Q: The target is a cyanobacterial HigB family toxin from a type II toxin-antitoxin system, and the binder is a nanobody.

Target sequence: MHLISVGKLIKAAAQYPNTVEIVKNFAKKVENSNWRNLIDVQADYPSAEAVGRFTVFNIKGNRYRLILAIDYESQVASFKYFLNHADYSKDEWKNDPHY

Starting nanobody: QVQLQESGGGLVAAGGSLRLSCAASGNTSNIFLMGWYRQAPGKERELVASISSDGKTIYADSVKGRFTISRDNAKNTVYLAMASLKPEDTAVYYCAAHVEVSGSGVSRYDEIDEYWGQGTQVTVSS

Backbone model:
């Protein structure tokens, strides 16, 4: 897939301790993947879930959430949010016009 | 705003070859991805091949080894070299460009705009 805004993803993750290498590896995995649907995503990331028009990934167990917009037709994934558990639970990211 | 013009479609015998061209014009500086899609009658549109601005390519499994996508950056043109054509390759082929633009509203991250050509018919006879 083509992952957009990788630099912004790394910068967002760097706000939190010990996240940058995990996120770099996540970005490489997405770039090397050909996910056709959520089932393919869940084969690689079993806890991934579709929430509205976004796909939510757990990072470092439940500590962080990484949120992508995935267009399976174009094979483009866009970074939207990287949030700790507390900020994710506020649901403010659901106000995104693309949610 | 980006305008896309496809060319190179036509009628070809099975086993034959075609080369499609897609010329981009307008605000082309922020195009990060160009690609070819196809739609056969009664079927959903599908990605055939795409190429990013840094040269990364993606191919549909059905065309790997037969089709090659390439880009001429000086001409803002993308090509699809199609070889060993089969009747199942018969479709309207569309060029698309993806442009990254500054985000607005609640999102602070960039948005993606899509631009599409008018399509060019490829017909492969048995």
């Amino acid at each position: 897939m083509h992952l957009i805004s990788v630099g912004k993803l790394i910068k967002a993750a760097a706000q939190y301790p010990n996240t940058v290498e995990i996120v770099k590896n996540f970005a490489k995995k997405v770039e090397n993947s050909n996910w056709r649907n959520l089932i393919d995503v869940q084969a690689d990331y079993p806890s991934a879930e579709a929430v509205g028009r976004f796909t939510v990934f757990n990072i470092k167990g439940n500590r962080y959430r990484l949120i992508l917009a995935i267009d399976y037709e174009s094979q483009v994934a866009s970074f939207k949010y990287f949030l700790n558990h507390a900020d994710y639970s506020k649901d403010e990211w659901k106000n995104d016009p693309h949610y | 705003q980006v305008q896309l013009q496809e060319s190179g479609g036509g009628l070809v015998a099975a086993g034959g070859s075609l080369r499609l061209s897609c010329a981009a014009s307008g605000n082309t500086s922020n195009i990060f991805l160009m690609g070819w899609y196809r739609q056969a009658p009664g079927k959903e549109r599908e990605l055939v091949a795409s190429i990013s601005s840094d040269g990364k390519t993606i191919y549909a499994d059905s065309v790997k080894g037969r089709f090659t996508i390439s880009r001429d950056n000086a001409k803002n043109t993308v090509y699809l070299a199609m070889a060993s054509l089969k009747p199942e390759d018969t479709a309207v082929y569309y060029c698309a460009a993806h442009v990254e633009v500054s985000g607005s509203g609640v999102s602070r991250y960039d948005e993606i705009d899509e631009y599409w050509g008018q399509g060019t018919q490829v017909t492969v006879s048995s």

How does this design sit on the toxin?

A: Its CDR1 and CDR2 loops meet the target's N-terminal segment, around Met1, His2 and Ile4, while CDR3 reaches toward target Lys8 and Lys80. Framework residues Tyr37, Arg45 and Leu47 lie along target Glu73 to Gln75. All structures and binding effects described here are computed, not measured. Numbering runs sequentially along each chain and follows no antibody scheme.

Q: With this as the parent sequence, what does I58N+H98N do?

A: Predicted affinity is much lower. In the parent, CDR2 Ile58 rests against target Met1 and His2, and CDR3 His98 grazes target Ser74. The variant cannot be placed reliably on the toxin. Trading a hydrophobic side chain for a polar amide at 58 may be costly, but the two mutations are not separated.

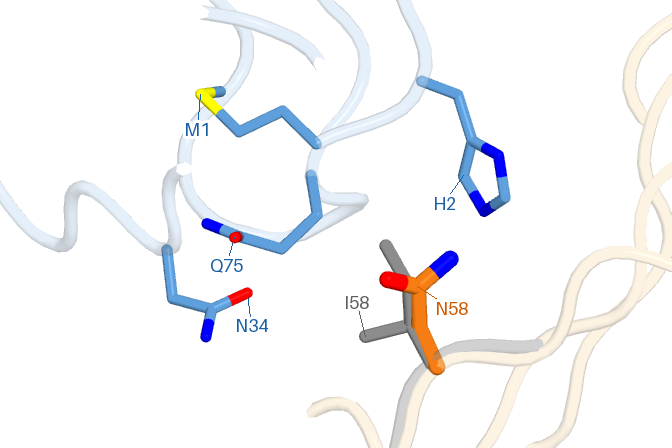
I58N is overlaid on the parent's pose near target Met1 and His2, with the old side chain gray, the new one orange and target residues blue. Only one of the repeated predictions is pictured each time, with dashes for its possible hydrogen bonds; only those that persist from model to model count as bonds in the text.

Q: What about I112V in CDR3?

A: The predicted effect is neutral, and the parent stays. Binder Ile112 lies against target Ile4, whereas valine, one carbon smaller, only brushes target Ile4 and Ser78. A looser hydrophobic fit seems tolerable here.

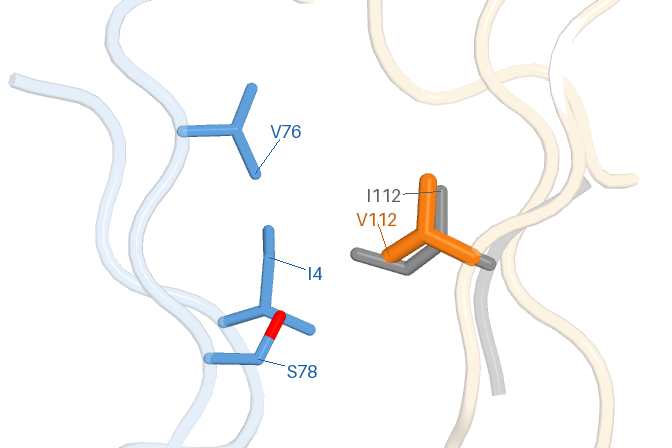
I112V is shown with target Ile4, Val76 and Ser78.

Q: And S52T in CDR2?

A: This is expected to reduce affinity sharply. Binder Ser52 makes only glancing contact with target His2, yet with threonine no dependable binding position emerges. Threonine keeps the hydroxyl and adds a methyl group, so space may be tight.

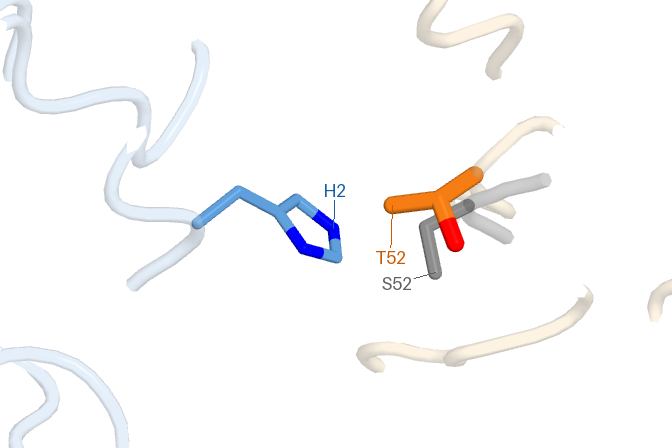
S52T appears beside target His2.

Q: How does H98F+I112V fare?

A: The modelled interface deteriorates badly. The parent's contacts, binder His98 with target Ser74 and binder Ile112 with target Ile4, give way to an uncertain arrangement. Since I112V alone is neutral, suspicion falls on H98F, whose larger ring lacks histidine's hydrogen-bonding nitrogens.

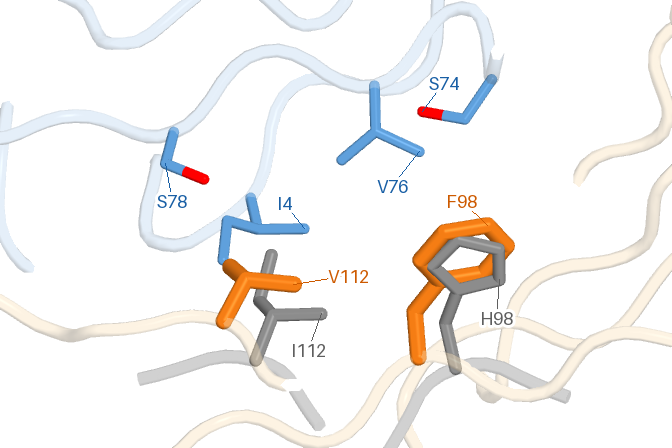
H98F+I112V is drawn with target Ile4, Ser74, Val76 and Ser78.

Q: What happens with S107V?

A: The predicted effect is strongly negative. CDR3 Ser107 skims target Tyr81 and Asp96, and the valine variant has no well-defined placement. Such light contacts do not explain so large a loss.

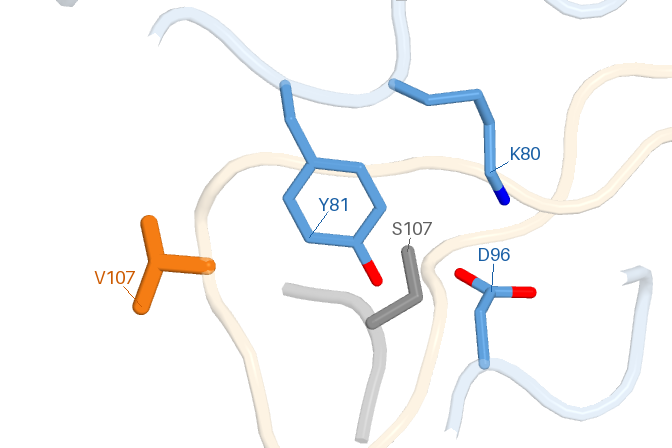
S107V is superimposed on the parent's pose near target Lys80, Tyr81 and Asp96.

Q: What does S29F+I58K give?

A: Predicted affinity is far lower, and the binding geometry is unresolved. Binder Ser29, in CDR1, has no consistent target contact, while Ile58 covers target Met1 and His2. A charged lysine may suit that patch poorly, though the bulky phenylalanine could also disturb CDR1.

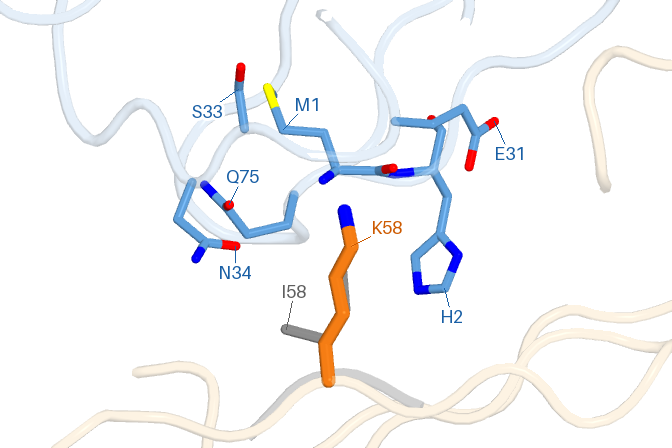
I58K is overlaid on the parent's pose near target Met1, His2 and Glu31.

Q: And Y109F?

A: Predicted affinity is essentially unchanged, so tyrosine is retained. CDR3 Tyr109 leans on target Phe79 and Lys80, and phenylalanine settles against target Lys80 and Tyr81. The ring apparently does the job without its hydroxyl.

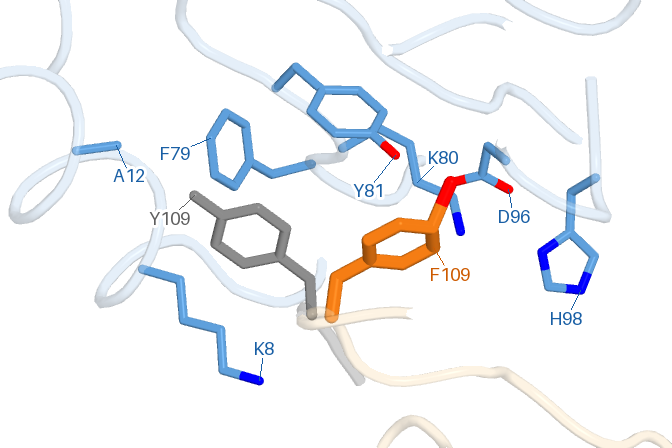
Y109F is shown among target residues including Phe79, Lys80 and Tyr81.

Q: How about F32W in CDR1?

A: It is expected to reduce affinity greatly. Binder Phe32 makes hydrophobic contact with target Ile4, but the tryptophan variant finds no convincing position. Its double ring may be too large for the site.

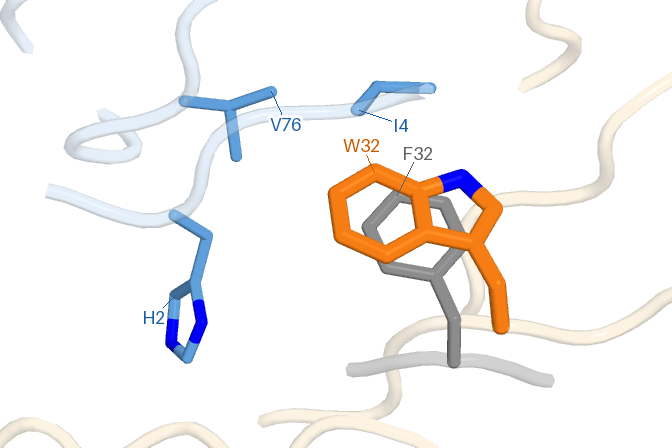
F32W appears with target His2, Ile4 and Val76.

Q: What is the effect of S52L+I58K?

A: The modelled interface deteriorates severely, leaving the new contacts unknown. In the parent, both binder residues meet target His2, and Ile58 also meets Met1. Added bulk at 52 and charge at 58 are each plausible causes.

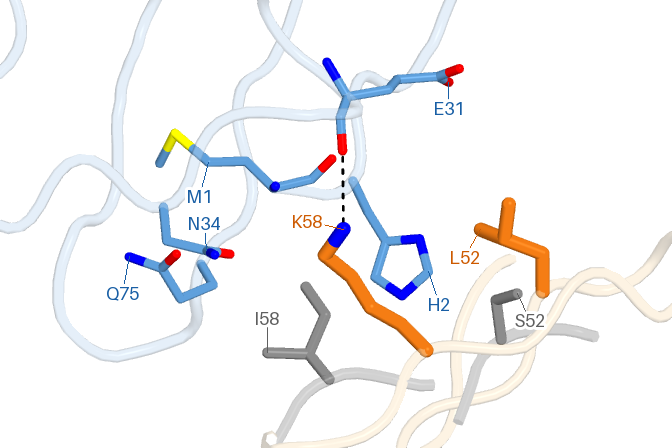
S52L+I58K is drawn near target Met1, His2 and Glu31.

Q: What about L33V in CDR1?

A: Predicted affinity is higher, and this variant becomes the parent sequence. Valine keeps leucine's contact with target His2. Elsewhere, binder His98 now rests against target Val76, and binder Glu100 against target Ile4. The shorter hydrophobic side chain may let CDR3 settle closer to these strands.

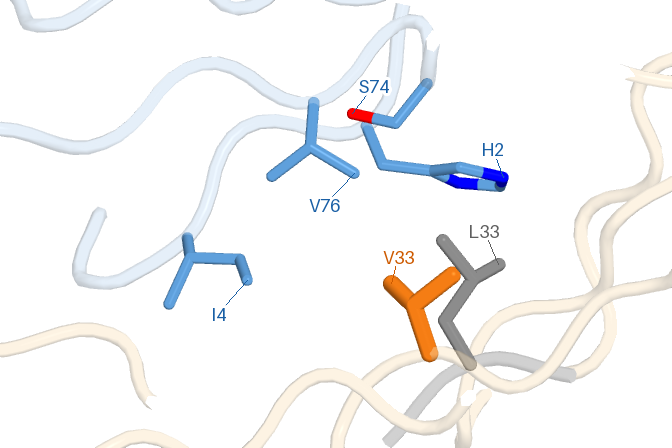
L33V is shown with target His2, Ile4, Ser74 and Val76.

Q: How does S52T behave alongside Val33?

A: The predicted effect is again strongly negative. Binder Ser52 lightly touches target His2, and threonine leaves the complex poorly defined. Shortening residue 33 does not appear to make room for it.

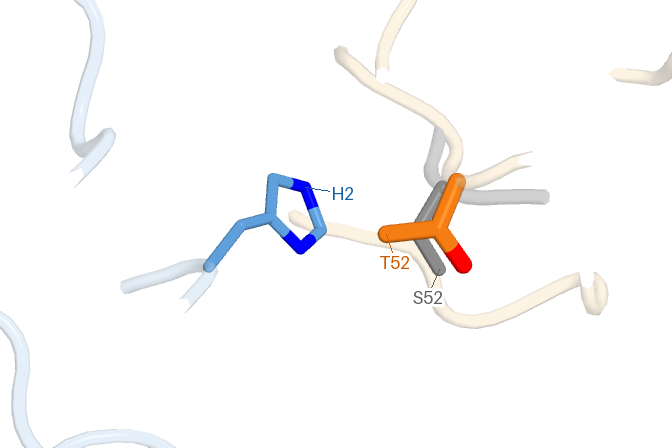
S52T in the Val33 background appears beside target His2.

Q: And S52T+Y109I?

A: Predicted affinity is much lower. In this parent, binder Ser52 borders target His2 and binder Tyr109 lies against target Tyr81; the variant has no reliable placement. S52T alone causes a large loss, so little can be concluded about isoleucine at 109.

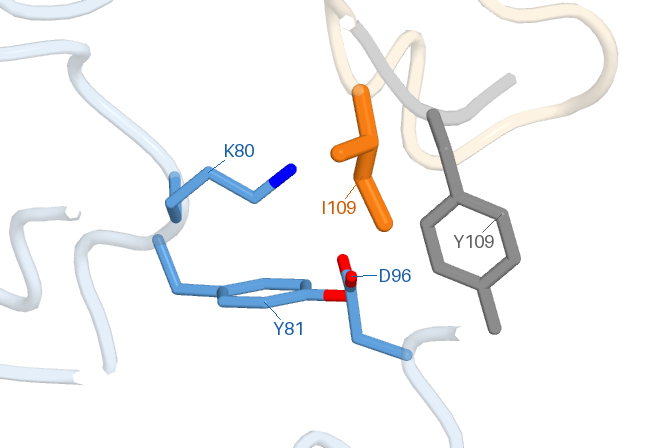
Y109I is drawn with target Lys80, Tyr81 and Asp96.

Q: What does I58P do?

A: The modelled interface deteriorates markedly, and the nanobody's position becomes uncertain. Proline probably cannot cover target Met1 and His2 as isoleucine does. It also removes a backbone hydrogen-bond donor, which could distort the end of CDR2.

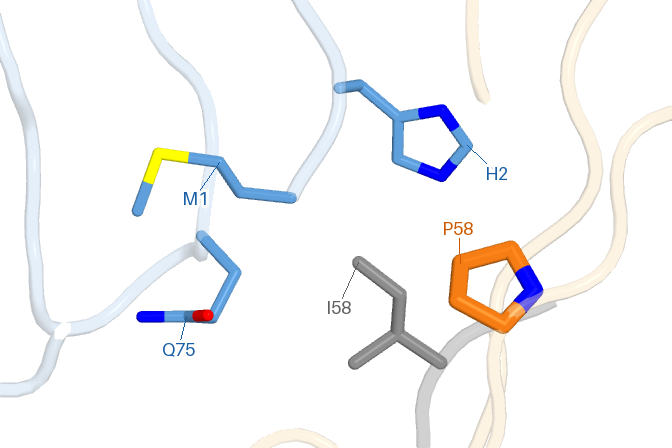
I58P is shown with target Met1, His2 and Gln75.

Q: How does V33S+S50H compare with the parent?

A: The pair is expected to reduce affinity substantially, with no clear bound arrangement. Both binder positions serve target His2, Val33 through nonpolar contact and Ser50 through a hydrogen bond. Serine at 33 offers less hydrophobic surface and histidine at 50 may crowd the site, so either could be responsible.

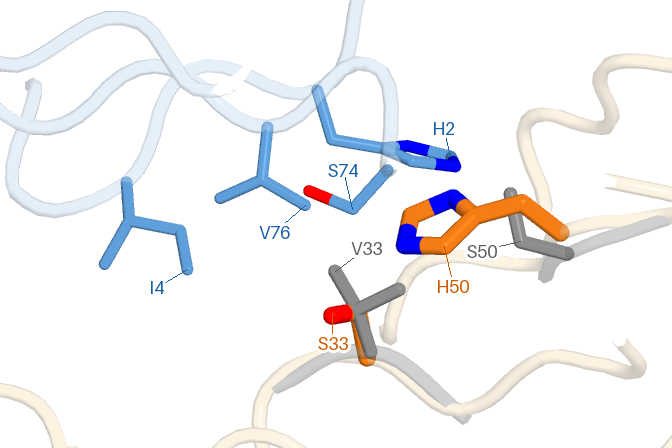
V33S+S50H is laid over the parent's pose near target His2, Ile4, Ser74 and Val76.

Q: What happens with E114V in CDR3?

A: The predicted effect is positive, and the mutation joins L33V in the parent sequence. Binder Glu114 sits close to target Asp71, bringing two negative charges together. Valine makes no lasting target contact, so the gain probably comes from relieving that repulsion.

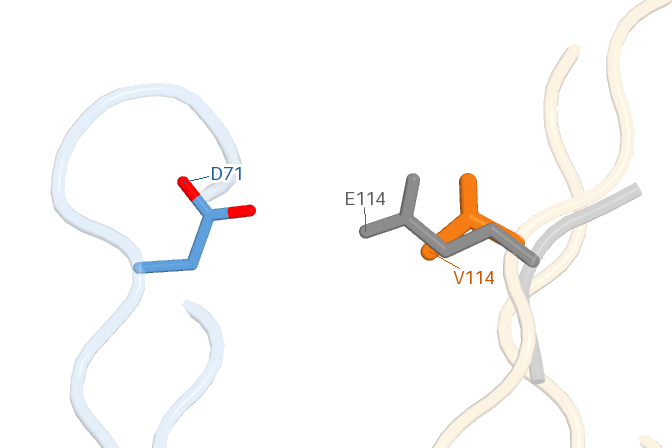
E114V appears with target Asp71.

Q: What about E100V+Y109H?

A: The modelled interface improves, and both mutations are carried forward. Binder Val100 keeps the contact with target Ile4 but gives up glutamate's hydrogen bond to Ser5 and salt bridge to Lys8. Binder Tyr109 lies against target Tyr81 and Asn95 to Pro97 in the parent; histidine instead nestles against target Lys80 and Tyr81 and hydrogen-bonds to the Lys80 backbone.

Other contacts shift too. Binder Asp110 gains a hydrogen bond to target Ser5 and loses a backbone hydrogen bond with target Lys80. Binder Glu111 forms a salt bridge with that lysine, although it also nears the like-charged target Asp96, and binder Phe32 loses touch with target Leu3. The benefit may come from this redistribution of CDR3's polar contacts, and neither mutation can be credited alone.

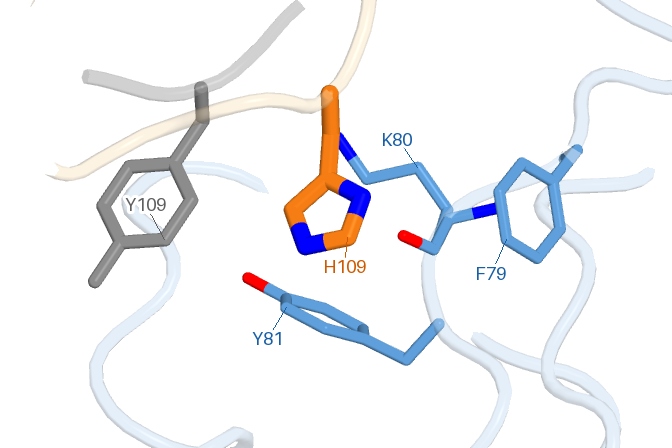
Y109H is shown with target Phe79, Lys80 and Tyr81, with the earlier binder overlaid on the new pose.

Q: And F32Y?

A: Predicted affinity holds about level, and the parent keeps phenylalanine. Either ring rests on target Ile4, and in the variant binder Lys56 gains a salt bridge to target Glu31 without evident benefit. An added hydroxyl seems easier to accommodate than tryptophan's second ring.

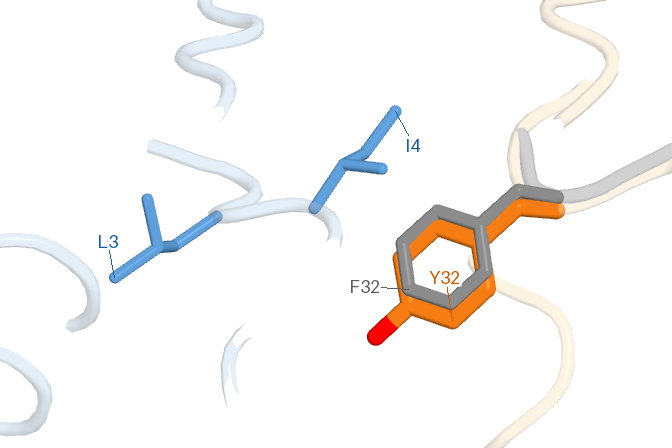
F32Y is drawn beside target Leu3 and Ile4.

Q: What does E111Q change?

A: The predicted effect is negligible, so Glu111 stays. Glutamine still touches target His98 but loses the hydrogen bond to it and the salt bridge to target Lys80. In return, the repulsion from target Asp96 disappears, and binder Asp110 regains its backbone hydrogen bond with target Lys80. These changes plausibly cancel.

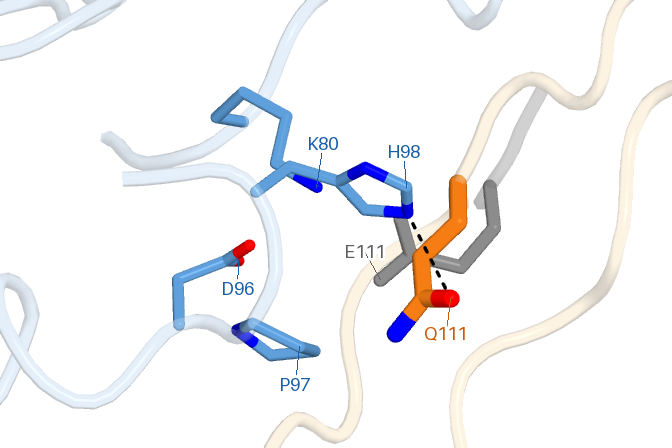
E111Q appears with target Lys80, Asp96, Pro97 and His98.

Q: Which design comes out best overall?

A: It is L33V+E100V+Y109H+E114V, with a confidently modelled interface and much higher predicted affinity than the starting design.

Final sequence: QVQLQESGGGLVAAGGSLRLSCAASGNTSNIFVMGWYRQAPGKERELVASISSDGKTIYADSVKGRFTISRDNAKNTVYLAMASLKPEDTAVYYCAAHVVVSGSGVSRHDEIDVYWGQGTQVTVSS

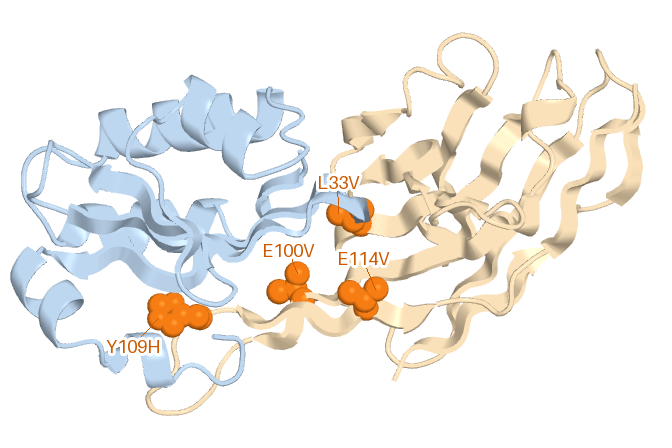
The whole final complex shows the target in pale blue and the binder in pale orange, with side chains that differ from the start as orange spheres.

Q: What does this target want from a binder?

A: The predictions favor a close fit around target Met1, His2 and Ile4. On the binder, that means a compact hydrophobic Val33, small serines at 50 and 52, and Ile58, with Lys56 hydrogen-bonding to the target backbone. Target Ile4 is met by phenylalanine or tyrosine at binder position 32, valine at 100, and isoleucine or valine at 112.

Along target Glu73 to Val76, the favored design keeps its framework contacts, including the Arg45 salt bridge, and binder His98, which hydrogen-bonds to target Ser74 and touches Val76. Binder His109, introduced together with Val100, engages the target's Lys80 backbone, while binder Asp110 pairs with target Lys8. Binder position 111 accepts an acid or an amide.

The predictions argue against a negative charge at binder position 114, tryptophan at 32, extra bulk at 52, proline at 58 and valine at 107. Polar or charged residues at 58, and replacements for binder Ser50 or His98, also look risky, though that evidence comes only from paired mutations.